Researcher: The target is a fatty acid-binding protein type 2-like from Veneridae, the venus clams, possibly just one domain of it. Its sequence is MANDMKKFQEIFEGEWKWDRDENLVEAMKKMGNPEKEIEMFAGCKPTITFKLEGDYAFMNYEMVPGMGHKCTFKFNEEFDSKDELSGDNPTFHNKETATLTEDGVMVWVTKNQLTGPGKIDTYSEWFVKDGELHTPSSPLDDRSYKCNRIFKKVQK

The starting design is a 66-residue minibinder: MDEPFKRLFLIILHSDDEEELEEVEDEVIDFIEELEAMEPSEEVEEDLENFHRLLRFVRFALKELQ

Computed backbone of the complex, before any changes:
């Protein structure tokens, strides 16, 4: 098992439930998202599941129950992802790269293959602090403003 | 209730057809009434919360079309 996979498992593995947001609605407005999308996405309580699957990391980010963003990946290797929120058209694609730092921060660079309002490349830093998962995000080309969705671990 | 929720959520998200959204609103109300008639449980309460959010979303979408 690669060192970064062992660290990923130790820090992130499990189920995480949304607790609160910081600056989400303001960031979405600034990025030009339609008001309906802002209302619906800010009104959701997403969950995130992380687990190890063989030599790969797995993430399931469910914006709504049973539907979301699933990916299986290795660190430092670009992969394609698609989002179930695009409905019957699964051609909604991103190219993503995840890196795990020595300090245990999972850095995501997401390159959006579509164009239009809110269809931007993003930079995110996911980390656990005081038992909470933080997912601050900003446009890849403008780190001056960020939003953060914060999750608490589901206890079994 | 995951499959009806998923289907209705996607329609609300992608539709700009007032008539279609009005039908979704009626369907969400029907699901809420069905859930309210069920024996209380943690699962039923979570489903009710989810469908009340759908009701808010579809009403927002209808208001935006006017």
């Amino acid at each position: 098992m690669a060192n970064d996979m062992k660290k990923f498992q130790e820090i992130f593995e499990g189920e995480w439930k949304w607790d609160r947001d910081e600056n989400l609605v303001e960031a979405m407005k600034k990025m030009g998202n339609p008001e309906k999308e802002i209302e619906m996405f800010a009104g959701c309580k997403p969950t995130i599941t992380f687990k190890l699957e063989g030599d790969y990391a797995f993430m399931n980010y469910e914006m709504v129950p049973g539907m979301g963003h699933k990916c299986t990946f290795k660190f430092n290797e670009e992969f394609d992802s698609k989002d179930e929120l695009s409905g019957d058209n699964p051609t909604f694609h991103n190219k993503e790269t995840a890196t795990l730092t020595e300090d245990g921060v999972m850095v995501w660079v997401t390159k959006n293959q579509l164009t239009g309002p809110g269809k931007i490349d993003t930079y995110s830093e996911w980390f656990v602090k005081d038992g909470e998962l933080h997912t601050p995000s900003s446009p890849l080309d403008d780190r001056s403003y960020k939003c953060n969705r914060i999750f608490k671990k589901v206890q079994k | 209730m995951d499959e009806p929720f998923k289907r209705l959520f996607l329609i609300i998200l992608h539709s700009d057809d007032e008539e279609e959204l009005e039908e979704v609103e009626d369907e969400v109300i029907d699901f809420i009434e069905e859930l309210e008639a069920m024996e209380p449980s943690e699962e039923v309460e979570e489903d009710l919360e989810n469908f009340h959010r759908l009701l808010r979303f579809v009403r927002f979408a209808l208001k935006e079309l006017q």

Where does it sit?

Modeller: Its first and third helices cover a site that includes the target's helical stretch from Glu35 to Gly43, the adjoining Cys44, the Val64 to Met67 loop, and Glu84 to Gly87. Every structure and outcome here is a computed prediction, not a laboratory measurement. Each trial makes substitutions in the template, the best binder so far, and is compared with it.

Researcher: The first trial is L10Y/F57V. Binder Leu10 touches target Met67 and Leu85, while Phe57 covers Glu39, Met40, Gly43 and Cys44. What happens?

Modeller: Predicted binding is much weaker. Tyr10 leaves Leu85 and only grazes its neighbours, while Val57 reaches target Lys36 but loses Gly43 and Cys44. Both changes plausibly loosen hydrophobic packing.

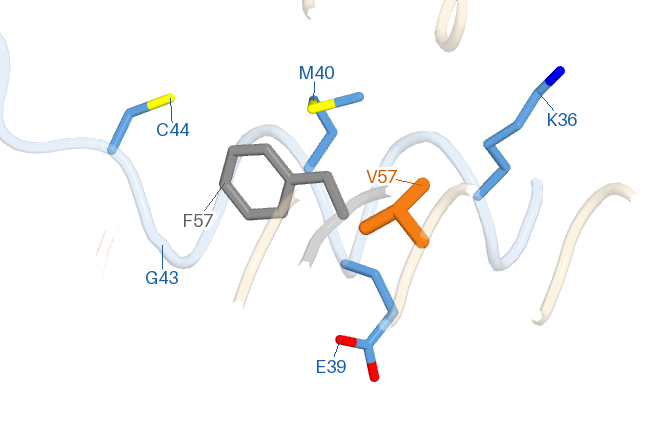
F57V beside target Glu39, Met40, Gly43 and Cys44, with the old side chain gray, the new one orange and target residues blue. Only one of the repeated predictions is pictured each time, with dashes for its possible hydrogen bonds; some don't hold up in repeat predictions, and the text doesn't count them.

Researcher: What about E23R/E64L? Binder Glu23 has no steady target contact, and Glu64 just brushes target Glu35.

Modeller: The modelled interface improves, and this becomes the template. Leu64 lies against target Glu35 and Lys36, probably replacing an unfavourable meeting of acids with packing along their carbon chains. Arg23 stays clear of the target, though its contribution cannot be separated.

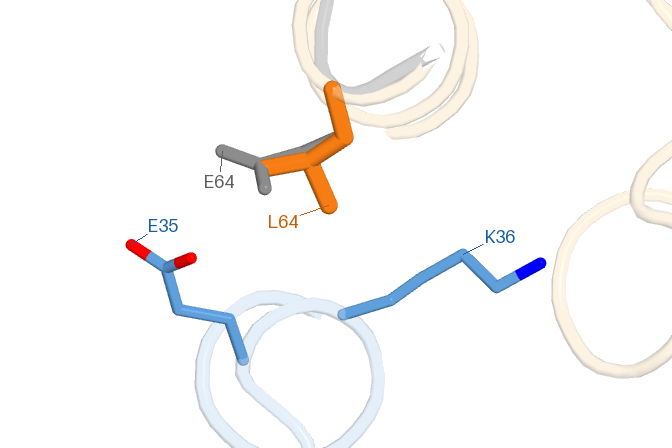
E64L beside target Glu35 and Lys36.

Researcher: Next is I12T/H14K/R56Y. Binder Ile12 touches target Met40 and makes a backbone hydrogen bond to Lys36. His14 bonds to Leu85's backbone and touches Ser86, and Arg56 forms a salt bridge with Glu39.

Modeller: Predicted affinity is essentially unchanged, so the template stays. Thr12 keeps the same contacts, Tyr56 hydrogen-bonds to target Glu39, and Lys14 shifts to Gly87. Neither the His14 bond nor the salt bridge appears indispensable, although gains and losses may cancel.

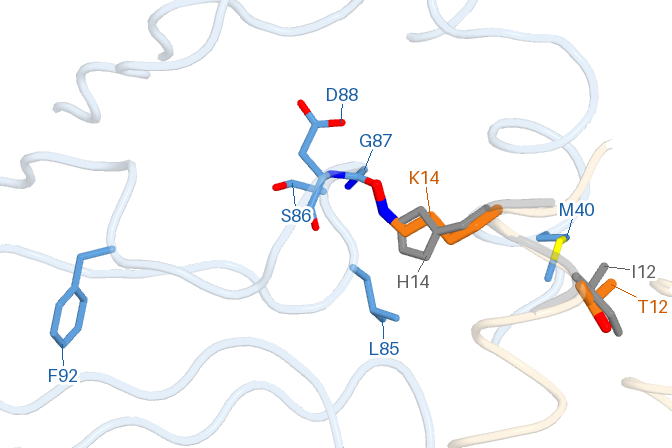
H14K and I12T with target Met40, Leu85, Ser86 and Gly87.

Researcher: And H14D/F60N? Binder His14 sits at target Leu85 and Ser86, and Phe60 spans Glu35, Lys36 and Glu39.

Modeller: The modelled interaction gets weaker. Asp14 touches target Gly87, and Asn60 retains only Gli39's side of that span, at Glu39. Lysine at 14 made the same shift without a net cost, so the lost ring at 60 or the new negative charge is the likelier cause.

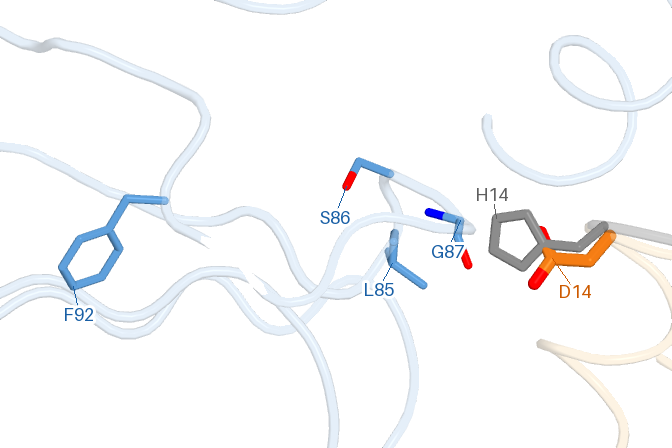
H14D near target Leu85, Ser86 and Gly87.

Researcher: Consider L13I/R53Q/F60M. Binder Leu13 meets target Met40 and Phe41, with a backbone bond to Lys36. Arg53 is near the like-charged Lys45, and Phe60 covers Glu35, Lys36 and Glu39.

Modeller: Predicted affinity decreases sharply. Ile13 keeps its hydrophobic partners but loses the backbone bond, Gln53 skims target Gly43, and Met60 misses Glu35. The binder's Arg56 salt bridge also goes. Isoleucine's branching near the backbone and the missing ring may both disturb the fit.

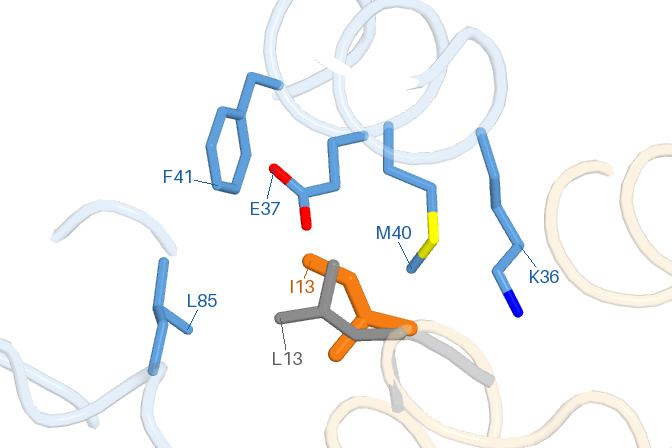
L13I among target Lys36, Glu37, Met40 and Phe41.

Researcher: How does F9Y/F57M fare? Binder Phe9 nestles among target Met40, Phe41, Cys44, Val64 and Leu85, and Phe57 touches Glu39, Met40 and Gly43.

Modeller: The modelled interface deteriorates greatly. Tyr9 gains a hydrogen bond to target Met40's backbone but loses Phe41, as does binder Leu13, and Met57 loses Glu39. A hydroxyl may fit poorly in this greasy pocket even when bonded, though Met57 could share the blame.

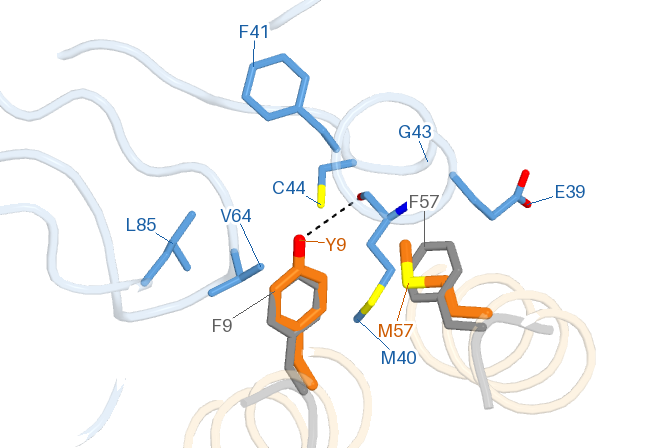
F9Y and F57M with target Glu39, Met40, Phe41, Cys44 and Val64.

Researcher: Now R53E/F60D/A61F. Binder Arg53 is near target Lys45, Phe60 lies across Glu35, Lys36 and Glu39, and Ala61 hardly reaches Lys36.

Modeller: This gives far weaker predicted binding. Glu53 finds no steady partner, and Asp60 puts negative charge beside target Glu39. Phe61 contacts Lys36, Glu39 and Met40, but binder Leu64 loses its contacts. Repulsion and crowding probably outweigh the new ring's packing.

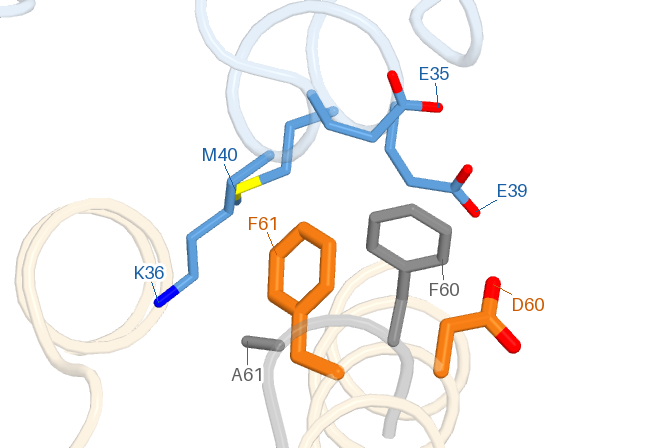
F60D and A61F with target Glu35, Lys36, Glu39 and Met40.

Researcher: What of K6R/F9L? Binder Lys6 rests against target Gly66 and Met67, and Phe9 occupies the pocket between Met40, Val64 and Leu85.

Modeller: There is a large decrease in predicted affinity. Arg6 hydrogen-bonds to target Gly66's backbone, but Leu9 holds only Val64, and binder Phe5, Ile12 and Leu13 also shed contacts. Leucine seems too small to bridge the pocket.

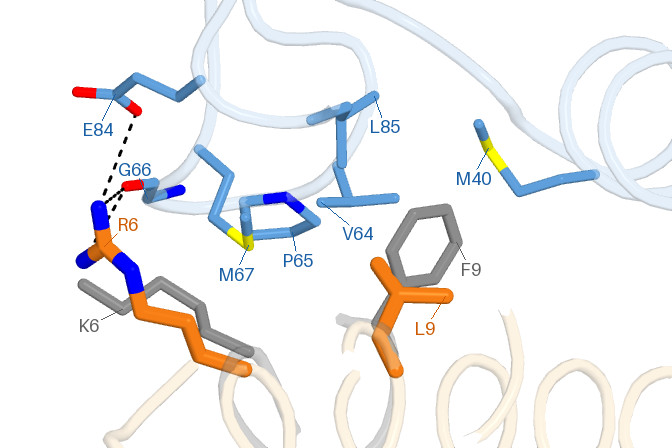
F9L and K6R with target Met40, Val64, Gly66, Met67 and Leu85.

Researcher: Then L13A/L64A. Binder Leu13 touches target Met40 and Phe41 and bonds to Lys36, while Leu64 meets Glu35 and Lys36.

Modeller: The modelled interaction gets much weaker. Ala13 keeps only target Met40, and Ala64 has no lasting contact. Methyl groups presumably leave too much surface uncovered, though the cost cannot be divided between them.

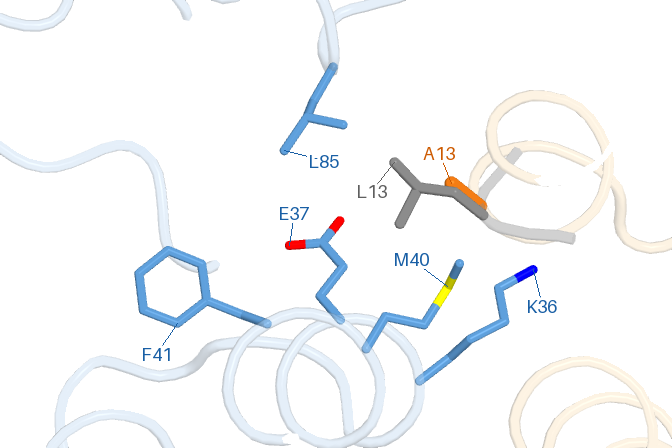
L13A near target Lys36, Met40 and Phe41.

Researcher: How about K6W/F57I? Binder Lys6 lies along target Gly66 and Met67, and Phe57 along Glu39, Met40 and Gly43.

Modeller: Predicted binding is weaker. Trp6 finds no new partners, Ile57 keeps only target Met40, and the binder's Arg56 salt bridge disappears. As with valine and methionine, the replacement at 57 may lack the ring's breadth.

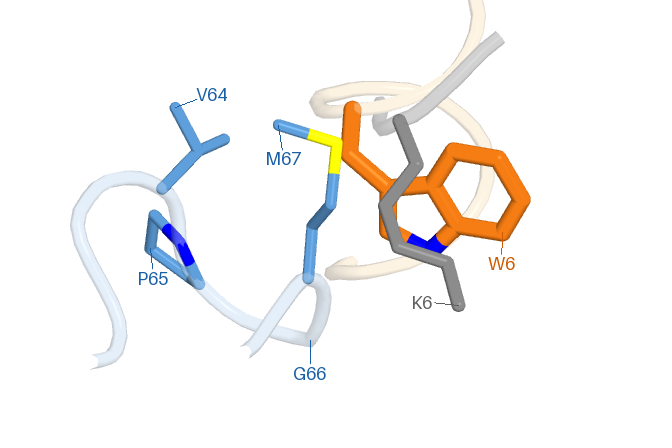
K6W beside the target loop from Val64 to Met67.

Researcher: Take L10E/S15H/D16I. Binder Leu10 touches target Met67 and Leu85. Ser15 makes a backbone bond to Lys36, and Asp16 forms a salt bridge with it.

Modeller: The modelled interface deteriorates severely, and the binder cannot be placed reliably, so new contacts are unknown. Putting charge against a hydrophobic patch while removing a salt bridge is a plausible cause.

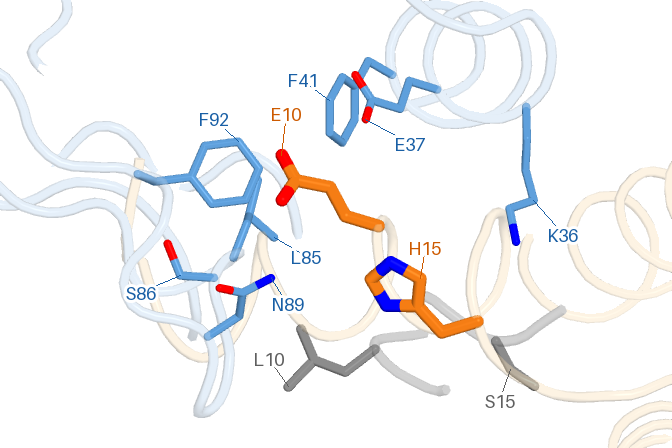
L10E and S15H laid onto the template's pose, near target Lys36, Phe41 and Leu85.

Researcher: And K6L/F9L/L10Y? Binder Lys6 contacts target Gly66 and Met67, Phe9 sits in the Met40 pocket, and Leu10 meets Met67 and Leu85.

Modeller: Predicted affinity decreases steeply, with no trustworthy binding arrangement. F9L and L10Y each accompanied large losses earlier, suggesting that this face of the first helix needs its particular shapes as well as hydrophobicity.

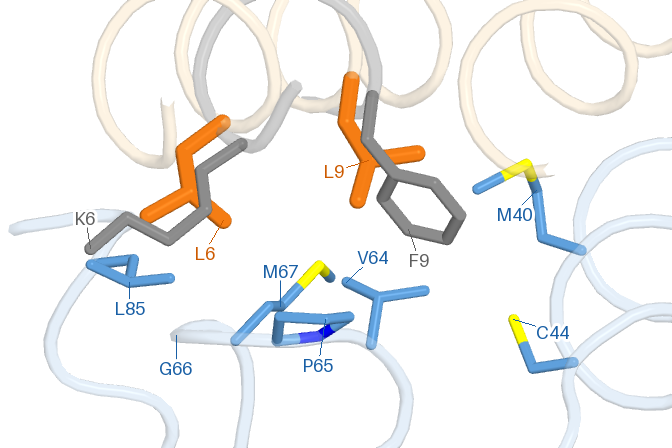
F9L and K6L with target Met40, Val64, Gly66, Met67 and Leu85.

Researcher: What happens with D2L/R53M/R56H? Binder Asp2 grazes target Pro65 and Gly66, Arg53 is close to Lys45, and Arg56 pairs with Glu39.

Modeller: Predicted binding is stronger, making this the new template. Leu2 settles against target Pro65 and Gly66, Met53 touches Cys44, and His56 hydrogen-bonds to Glu39. Extra hydrophobic contact at the edges and less repulsion from Lys45 may both help. Removing Arg53 did not rescue earlier variants, however, and no substitution here is tested alone.

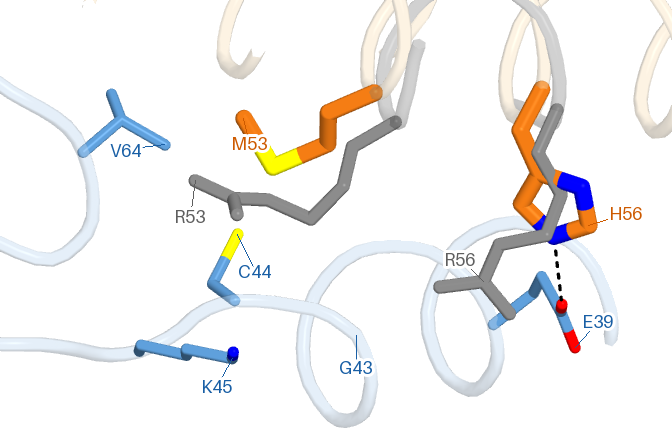
R53M and R56H with target Glu39, Cys44 and Lys45.

Researcher: Next comes I12M/L13M/D16E. Binder Ile12 and Leu13 both touch target Met40 and make backbone bonds to Lys36. Leu13 also reaches Phe41, and Asp16 pairs with Lys36.

Modeller: The modelled interaction gets weaker. The backbone bonds survive, but Met12 leaves target Met40, Met13 trades Phe41 for Leu85, and Glu16 loses the salt bridge. These conservative swaps probably change reach enough to spoil the fit.

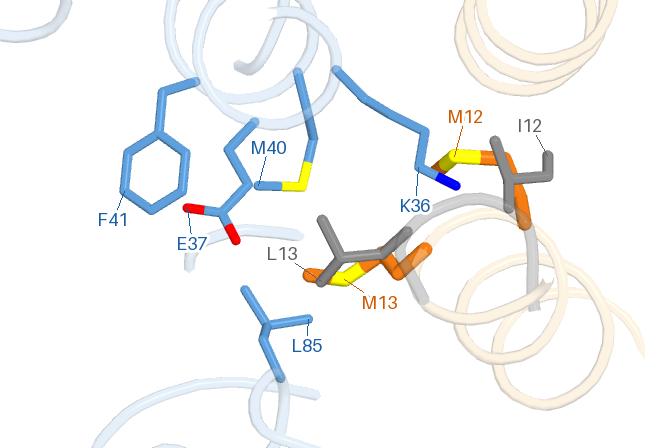
L13M and I12M with target Lys36, Met40, Phe41 and Leu85.

Researcher: What about F9N/F60A? Binder Phe9 contacts target Met40, Cys44, Val64, Met67 and Leu85, while Phe60 spans Glu35, Lys36 and Glu39.

Modeller: Much weaker binding is predicted. Asn9 makes only glancing contact, and Ala60 keeps just target Glu39. The small polar amide probably leaves the pocket underfilled, while alanine uncovers the target helix.

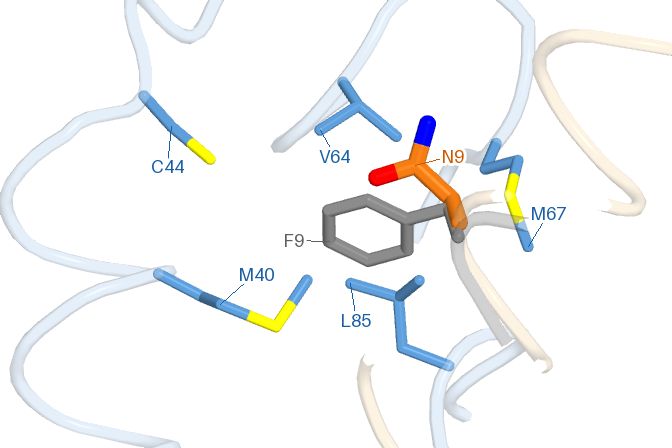
F9N among target Met40, Cys44, Val64, Met67 and Leu85.

Researcher: And I12E/H14D/A61D? Binder Ile12 touches target Met40 and bonds to Lys36, His14 engages Leu85 and Ser86, and Ala61 now rests against Lys36.

Modeller: The modelled interface deteriorates markedly. Asp61 gains a salt bridge with target Lys36, but Glu12 keeps only its backbone bond and Asp14 has no steady partner. Lost packing and added negative charge near an acid-rich site probably outweigh the bridge.

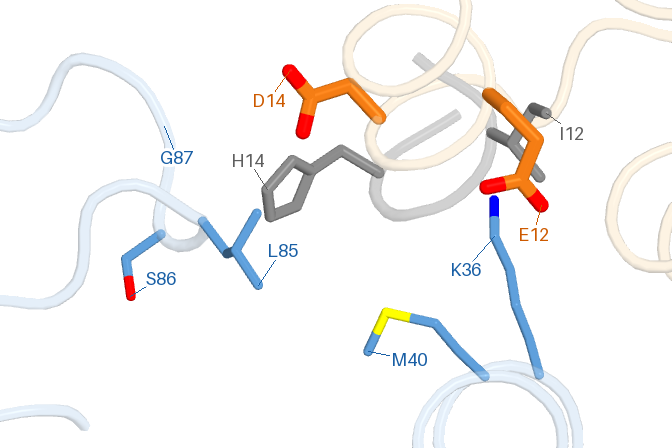
H14D and I12E with target Lys36, Met40, Leu85 and Ser86.

Researcher: Which design is best overall?

Modeller: The one carrying E23R/E64L and D2L/R53M/R56H. Its interface is confidently modelled, and its predicted binding is stronger than the starting design's. Its sequence is MLEPFKRLFLIILHSDDEEELERVEDEVIDFIEELEAMEPSEEVEEDLENFHMLLHFVRFALKLLQ

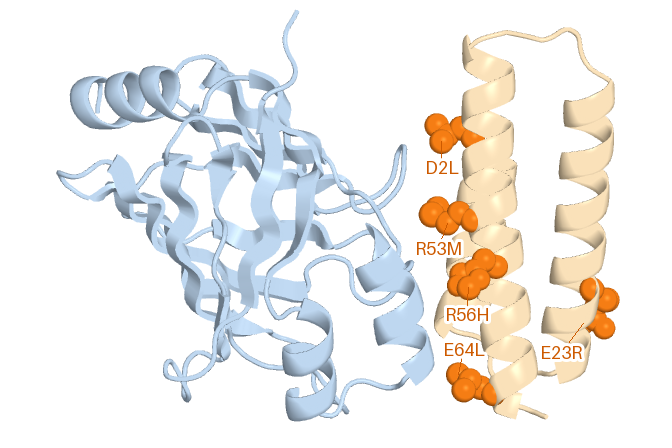
The final complex, with the target pale blue, the binder pale orange and side chains that differ from the start as orange spheres.

Researcher: So what does this target want from a binder?

Modeller: With the caution that substitutions always came in groups, the predictions favor a hydrophobic core. Binder Phe9 fills the pocket of target Met40, Cys44, Val64 and Leu85, supported by Phe5, Leu10 and Leu13. The broad rings of binder Phe57 and Phe60 cover the target helix.

Around that core, they favor backbone bonds and a salt bridge from binder Asp16 to target Lys36, plus a hydrogen-bonding side chain at binder position 56 for target Glu39. Leucines at binder positions 2 and 64 and methionine at 53 suit the edges.

They argue against shrinking the core side chains, reshaping Leu10 or Leu13, placing acids against hydrophobic patches or target Glu39, and giving up packing for a new polar bond.